The starting design is a 124-residue nanobody that meets its target, 3-dehydroquinate dehydratase, mainly through CDR1 and CDR3, at a patch of loops where the target's two chain ends come together. Nothing here was measured in a lab: the structures and the effect of every change come from computer prediction.

Target: MSAKAKILLVNGPNLNLLGRREPGHYGHHTLDSIVQNMKNTANSADVELEHIQSNAEHELIDAIHSTDANFIIINPAAFTHTSVAIRDAILGVAIPFIEVHLSNVHAREPFRHHSYFSDKAVGVICGLGADGYQFALKSAINRLQGPSA

Starting nanobody: QVQLVESGGGLVQAGGSLRLSCAASGRTGWLSAMGWFRQAPGKEREFVAAINLRSGDTYYADSVKGRFTISRDNAKNTVYLQMNSLKPEDTAVYYCAALVRRSKDYKEETFDYWGQGTQVTVSS

Structure prediction before any mutation:
Amino acid sequence: MSAKAKILLVNGPNLNLLGRREPGHYGHHTLDSIVQNMKNTANSADVELEHIQSNAEHELIDAIHSTDANFIIINPAAFTHTSVAIRDAILGVAIPFIEVHLSNVHAREPFRHHSYFSDKAVGVICGLGADGYQFALKSAINRLQGPSA
Amino acid sequence: QVQLVESGGGLVQAGGSLRLSCAASGRTGWLSAMGWFRQAPGKEREFVAAINLRSGDTYYADSVKGRFTISRDNAKNTVYLQMNSLKPEDTAVYYCAALVRRSKDYKEETFDYWGQGTQVTVSS
Repeated sequence: MSAKAKILLVNGPNLNLLGRREPGHYGHHTLDSIVQNMKNTANSADVELEHIQSNAEHELIDAIHSTDANFIIINPAAFTHTSVAIRDAILGVAIPFIEVHLSNVHAREPFRHHSYFSDKAVGVICGLGADGYQFALKSAINRLQGPSA
Repeated sequence: QVQLVESGGGLVQAGGSLRLSCAASGRTGWLSAMGWFRQAPGKEREFVAAINLRSGDTYYADSVKGRFTISRDNAKNTVYLQMNSLKPEDTAVYYCAALVRRSKDYKEETFDYWGQGTQVTVSS
């Protein structure tokens, strides 16, 4: 039996609170519900989705180092603006990735305007809330299908 | 799910060169690596070369280092094995192989898909 392709979804700090503390315009969905919907989408395309969320930088790094995934979708949260370590981990394993943010980081504080990930990402999706995860997933799945007709 | 078709085999004199091609079709976006193995009569299939399709990093068996070069054309989902300075010991059936999930080892058992093989014969 041939192995399936795998996508690793990486969520950075505080995203475990989504839908609990700030139930505003982006987050009536919990992170668990977003991830389950993404797993359903991936399963429909015969692709495995694996997920990690952590507030600890080293846990994200270790997951990236150990993954056998073919593609990464990452919402680095606050680590977007601080973590050369996670950036170097992704580049070191040479797995293509899409960077996702729930909010439009360009409409927020100046320190959120720069990313240690965007210059190497396949693409960046920001400001579209939970939908952004699904758009990234569909893009990753399409790229994993190979040449289309 | 993935099909591999080798070409480019044949008869060549010692010291000569051949270029093998392996075209992948199907769900080629799932592939993380492709490579070449060979099997001489009465011997076990042995690793020759591999390429990581994401990083471009290449790996070679000691017996072929400096003589063989693996390369890729991602636009055509094709990998090549350029074989130079061929020796009679290089005579074998050459198999293309492909790997879906990333692996630290390029052993025969880690590869998921195999081509039918192409004969390379090096005469003295």

Numbering runs sequentially along each chain, not by an antibody scheme. In CDR1, R27 forms a salt bridge with target D46, while W30 lies against target K4, A5, D46 and L144 and hydrogen-bonds through its backbone to N70 and L144. CDR2 rests R54 on target P96. In CDR3, V100 covers target A3, R101 pairs with target E48 and D68 despite the like charge of nearby K6, R102 hydrogen-bonds to the target backbone at T67 and V93, and Y113 to target S2. This is the first baseline.

G26→I with S55→E ranks lower, so the baseline stands. G26 only grazed target Q145, and S55 target A94. The variant cannot be placed reliably, so whether the branched side chain or the new charge is responsible stays open.

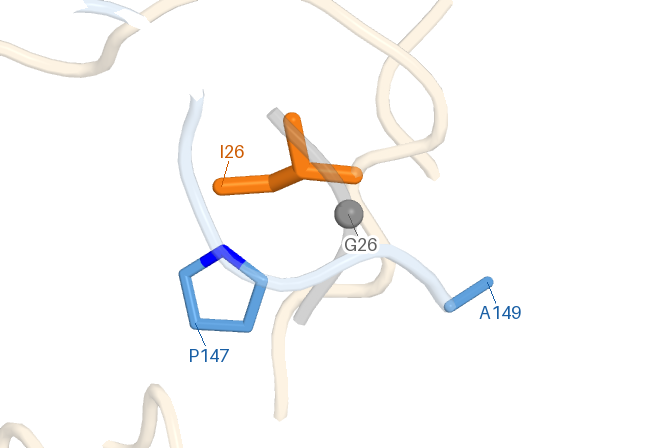
G26→I near target P147 and A149, with the old side chain in gray, the new one in orange and target residues in blue. Dashes in these pictures mark polar contacts in a single prediction; the text goes by what most predictions agree on, which may be fewer bonds.

W30→M with D105→E ranks much higher and becomes the baseline. Methionine gives up the tryptophan's broad packing but keeps both backbone hydrogen bonds. Meanwhile CDR1 engages the target's C-terminal tail: R27 lies on Q145, T28 bonds to the backbone of S148, and G29 pairs backbone to backbone with G146. A slimmer side chain may let the loop settle there, though position 105, which has no lasting contact either way, changes too.

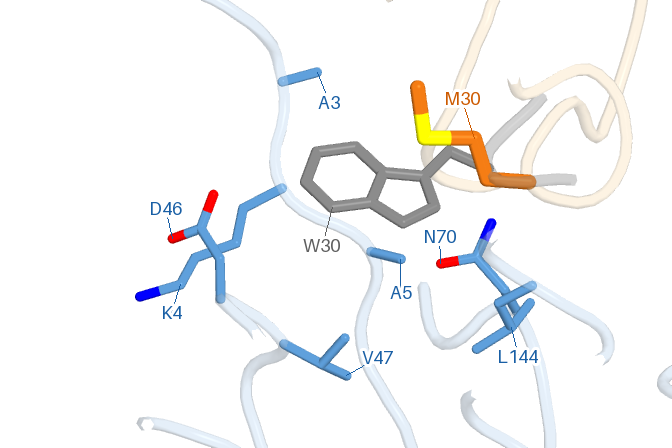
W30→M among target K4, A5, D46, N70 and L144.

Combining G26→D, S55→N, V100→A and R102→G is predicted to be very damaging, and no dependable pose emerges. R102 had bonded to the target backbone at H65, T67 and D68 and leaned on D68 and V93. Glycine has no side chain to reach that far, and alanine offers target A3 less surface than valine. Both are plausible causes, neither isolated.

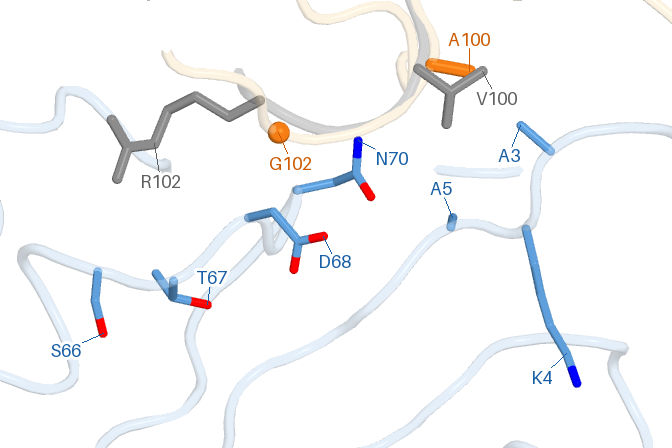
R102→G and V100→A, laid onto the earlier pose, near target A3, T67, D68 and N70.

A variant with G29→Y, R54→F, V100→A and R101→F also ranks far lower, without a trustworthy placement. Phenylalanine cannot reproduce the salt bridges from R101 to target E48 and D68, and tyrosine may crowd the backbone pairing with target G146. With four substitutions, the blame cannot be divided.

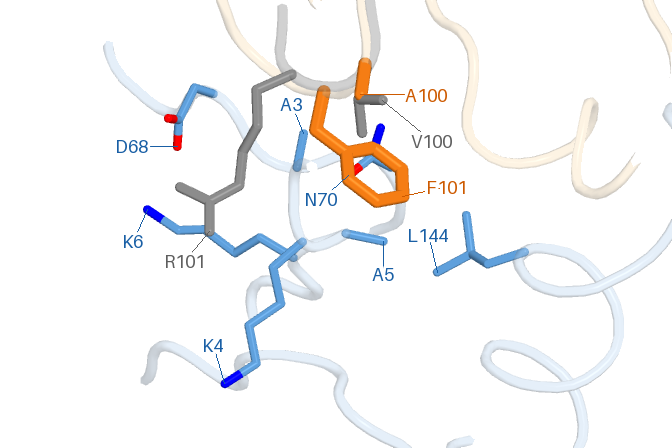
R101→F and V100→A, laid onto the earlier pose, near target A3, K4, K6 and D68.

S32→N, R54→F and D112→H together rank higher and are carried forward. Where arginine touched target A94 and P96, phenylalanine also covers I95, and an aromatic ring is a natural partner for this nonpolar stretch. Binder N52 gains a hydrogen bond to the A94 backbone, N32 comes just within reach of A94, and H112 sits on target A3 as aspartate did. F54 is the likeliest contributor, but that is an inference.

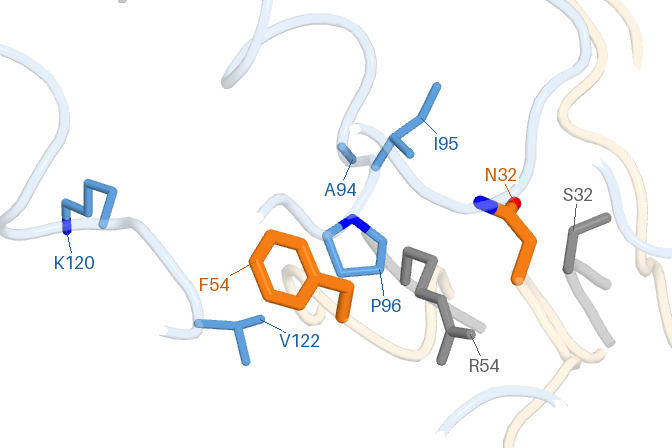
R54→F and S32→N beside target A94, I95 and P96.

With G26→R, G29→K and Y113→F, the ranking falls steeply and the model finds no convincing pose. Both glycines lay along the target's tail, G26 skimming G146 and P147 and G29 bonded to G146, so long charged side chains may not fit. Y113 had only a glancing contact with target A3.

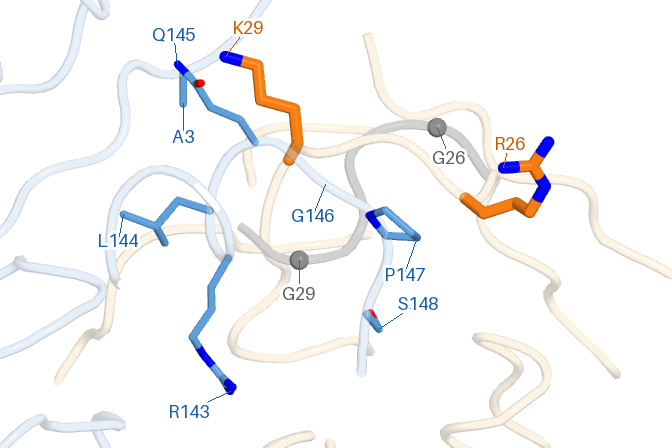
G29→K and G26→R, laid onto the earlier pose, along target R143 to S148.

D57→S with T58→A ranks much lower and is dropped. Neither CDR2 position has a persistent contact with the target before or after, so the contacts do not explain this.

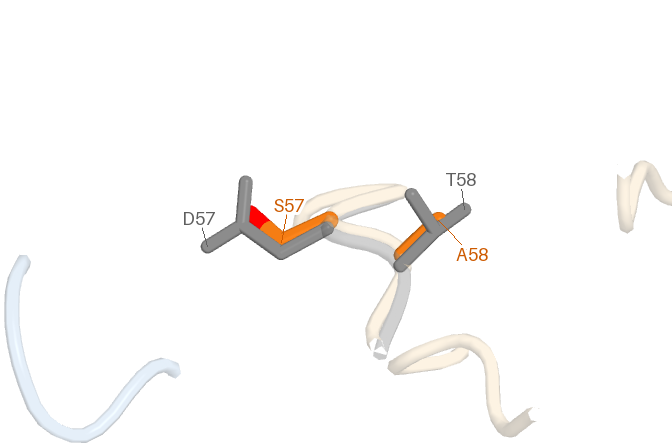
D57→S and T58→A, with no target residue close enough to draw.

R27→P, K104→L and Y113→E are predicted to be strongly damaging as a set. Position 27 leaves target Q145, and the hydrogen bonds from T28, G29 and M30 to target S148, G146 and L144 disappear, perhaps because proline restricts the loop's backbone. L104 loses lysine's faint contact with target H65 and S66. New bonds from E113 to target M1 and from G26 to target S148 do not compensate.

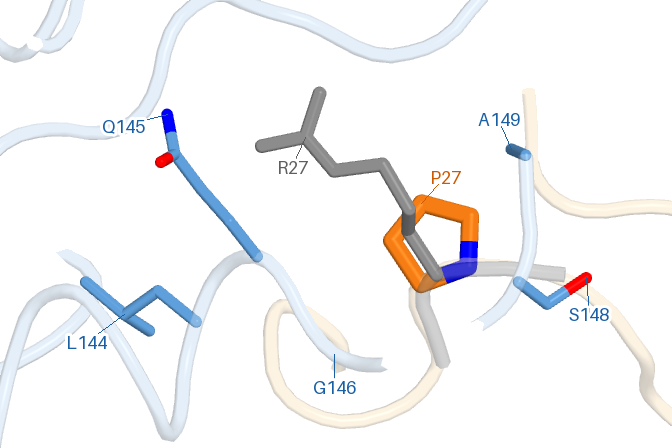
R27→P beside target L144, Q145, G146 and S148.

The variant carrying G29→L, N52→D, F54→R and K104→R lands far below the baseline. The same three CDR1 hydrogen bonds go, consistent with position 29 needing to stay small. D52 loses the bond to the target A94 backbone, and R54 reaches target N70 but abandons I95 and P96. R104 merely brushes target S66, while R102 loses its bond to target T67.

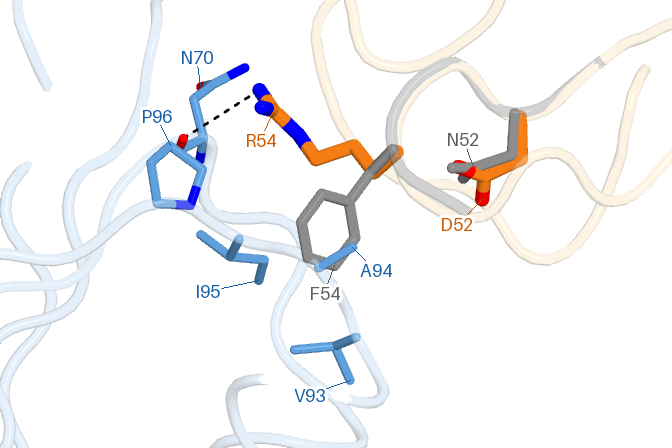
F54→R and N52→D, with the old binder laid onto the new pose, near target N70, A94, I95 and P96.

F54→L, S55→R and V100→L rank much lower too, leaving no reliable pose to inspect. Both leucines keep their positions hydrophobic, so shape may matter against target A94 to P96 and A3. Alternatively, a long arginine may not suit the spot where S55 grazed A94.

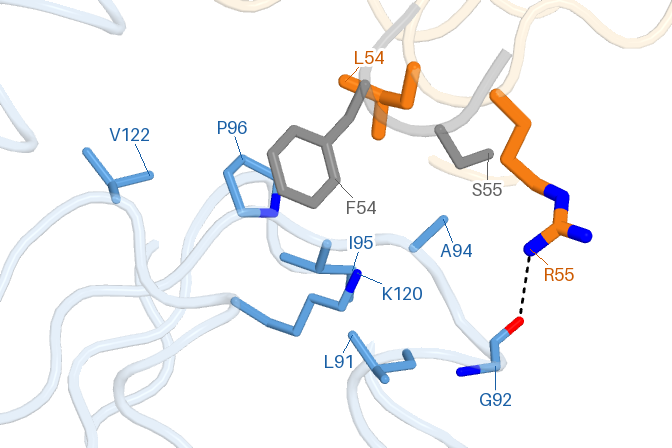
F54→L and S55→R near target A94, I95, P96 and K120.

T58→A with K107→T is predicted to be tolerated, ranking about level, and the baseline is kept. Neither position engages the target, though R101 picks up a bond to the target D68 backbone. Alanine at 58 is thus not necessarily harmful.

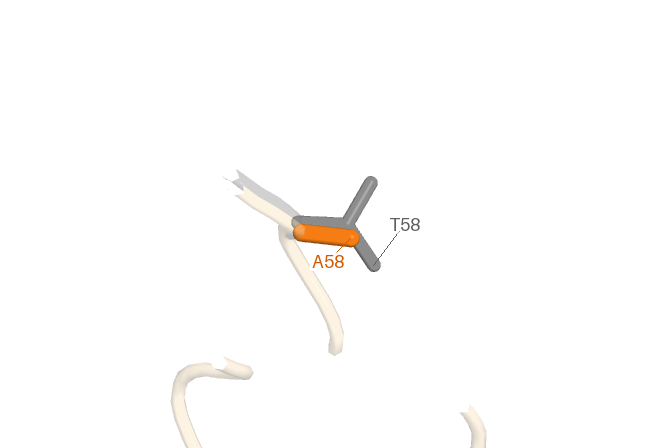
T58→A, with no target residue near enough to show.

D57→S, T58→A, L99→R and E105→K are predicted to be advantageous together and form the new baseline. The first two ranked far lower on this same background, so the difference lies with L99→R, E105→K or both. None of the four holds a contact with the target. Added positive charge or an altered CDR3 shape might be involved, but the contacts give no answer.

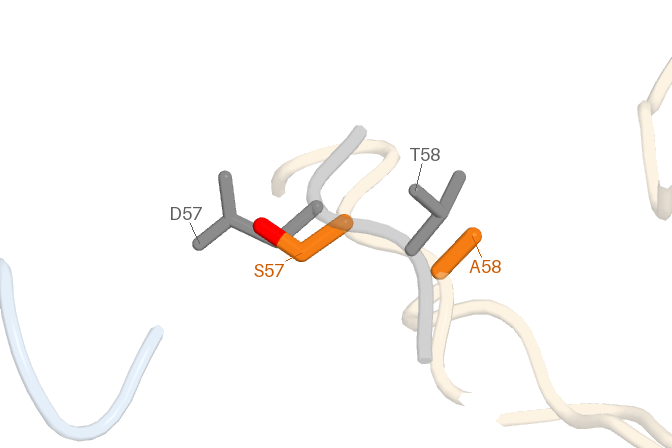
D57→S and T58→A, with no target residue within drawing range.

For R27→A, E109→W and T110→W, the ranking drops sharply and the pose becomes uncertain. Alanine removes the long side chain that lay on target Q145, and two bulky rings may crowd the target's N-terminus, where E109 and T110 only just reached M1.

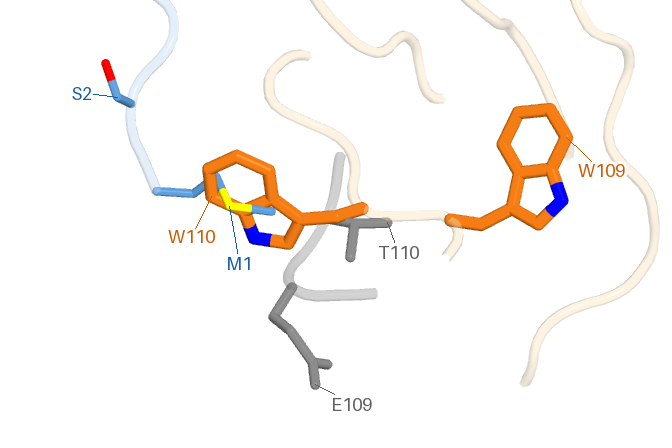
T110→W and E109→W, laid onto the earlier pose, near target M1 and S2.

M30→I, N32→T, F54→N and K105→E rank lower and are not kept. I30 retains both backbone bonds but packs against target A5 instead of L144, and T32 meets target N70. N54 bonds to the target A94 backbone yet leaves I95 and P96, again suggesting that the ring is useful. Framework N77 loses a bond to target S148, and position 105 stays clear of the target.

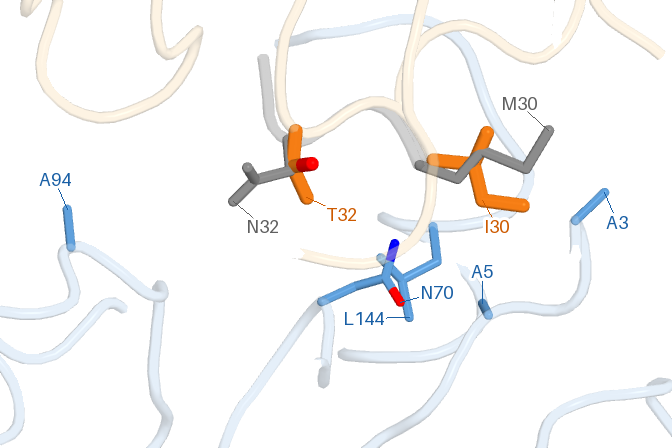
M30→I and N32→T near target A5, N70, A94 and L144.

N32→S with S55→G likewise falls below the baseline. The light contact at 32 shifts from target A94 to N70, and G55 skims A94 as serine did. V100 gains a backbone bond to target N70 while R102 loses its bond to target H65. These small shifts explain the result only weakly.

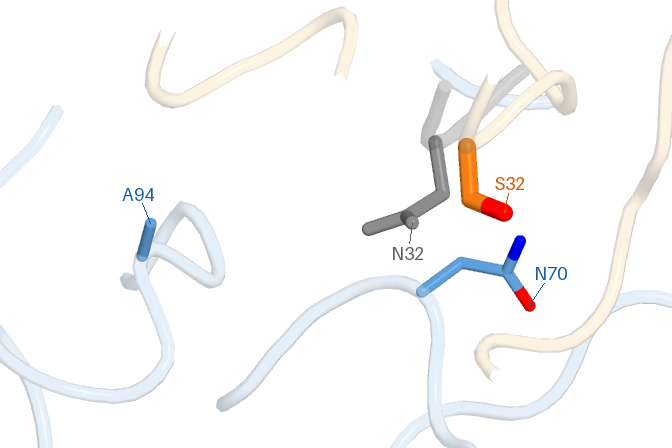
N32→S near target N70 and A94.

The best design overall is the baseline established by D57→S, T58→A, L99→R and E105→K, which also carries W30→M, S32→N, R54→F and D112→H. It ranks far higher than the start, with moderate confidence in its predicted interface.

Final nanobody: QVQLVESGGGLVQAGGSLRLSCAASGRTGMLNAMGWFRQAPGKEREFVAAINLFSGSAYYADSVKGRFTISRDNAKNTVYLQMNSLKPEDTAVYYCAARVRRSKKYKEETFHYWGQGTQVTVSS

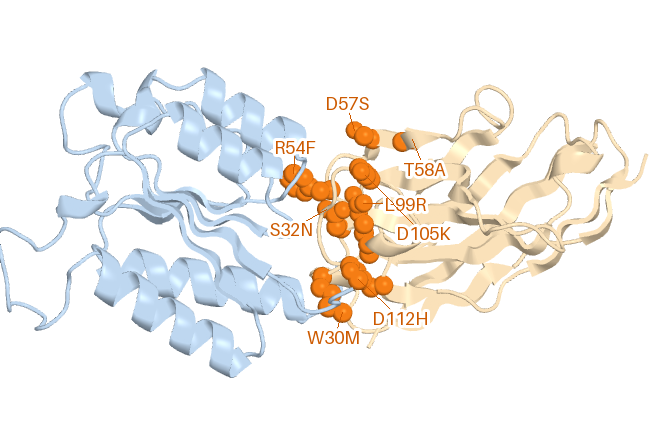
The final complex, with the target in pale blue, the binder in pale orange and side chains that differ from the start as orange spheres.

Against this target, the predictions favor a CDR1 that follows the C-terminal tail through backbone hydrogen bonds, with R27 on target Q145, T28 bonded to S148, glycine at 26 and 29, and a flexible methionine at 30 against L144. They favor an aromatic ring at 54 over target A94, I95 and P96, flanked by N52 and S55. In CDR3 they favor a compact valine at 100 against target A3 and A5, arginine at 101 for the acidic pair E48 and D68, and arginine at 102 for the backbone around H65 and T67, with H112 and Y113 at the target's N-terminus.

They disfavor large side chains at 26 and 29, proline at 27, loss of either interface arginine in CDR3, and bulky rings at 109 and 110. Every substitution came with others, so these preferences are inferred from combinations, and positions away from the target can still move the ranking substantially.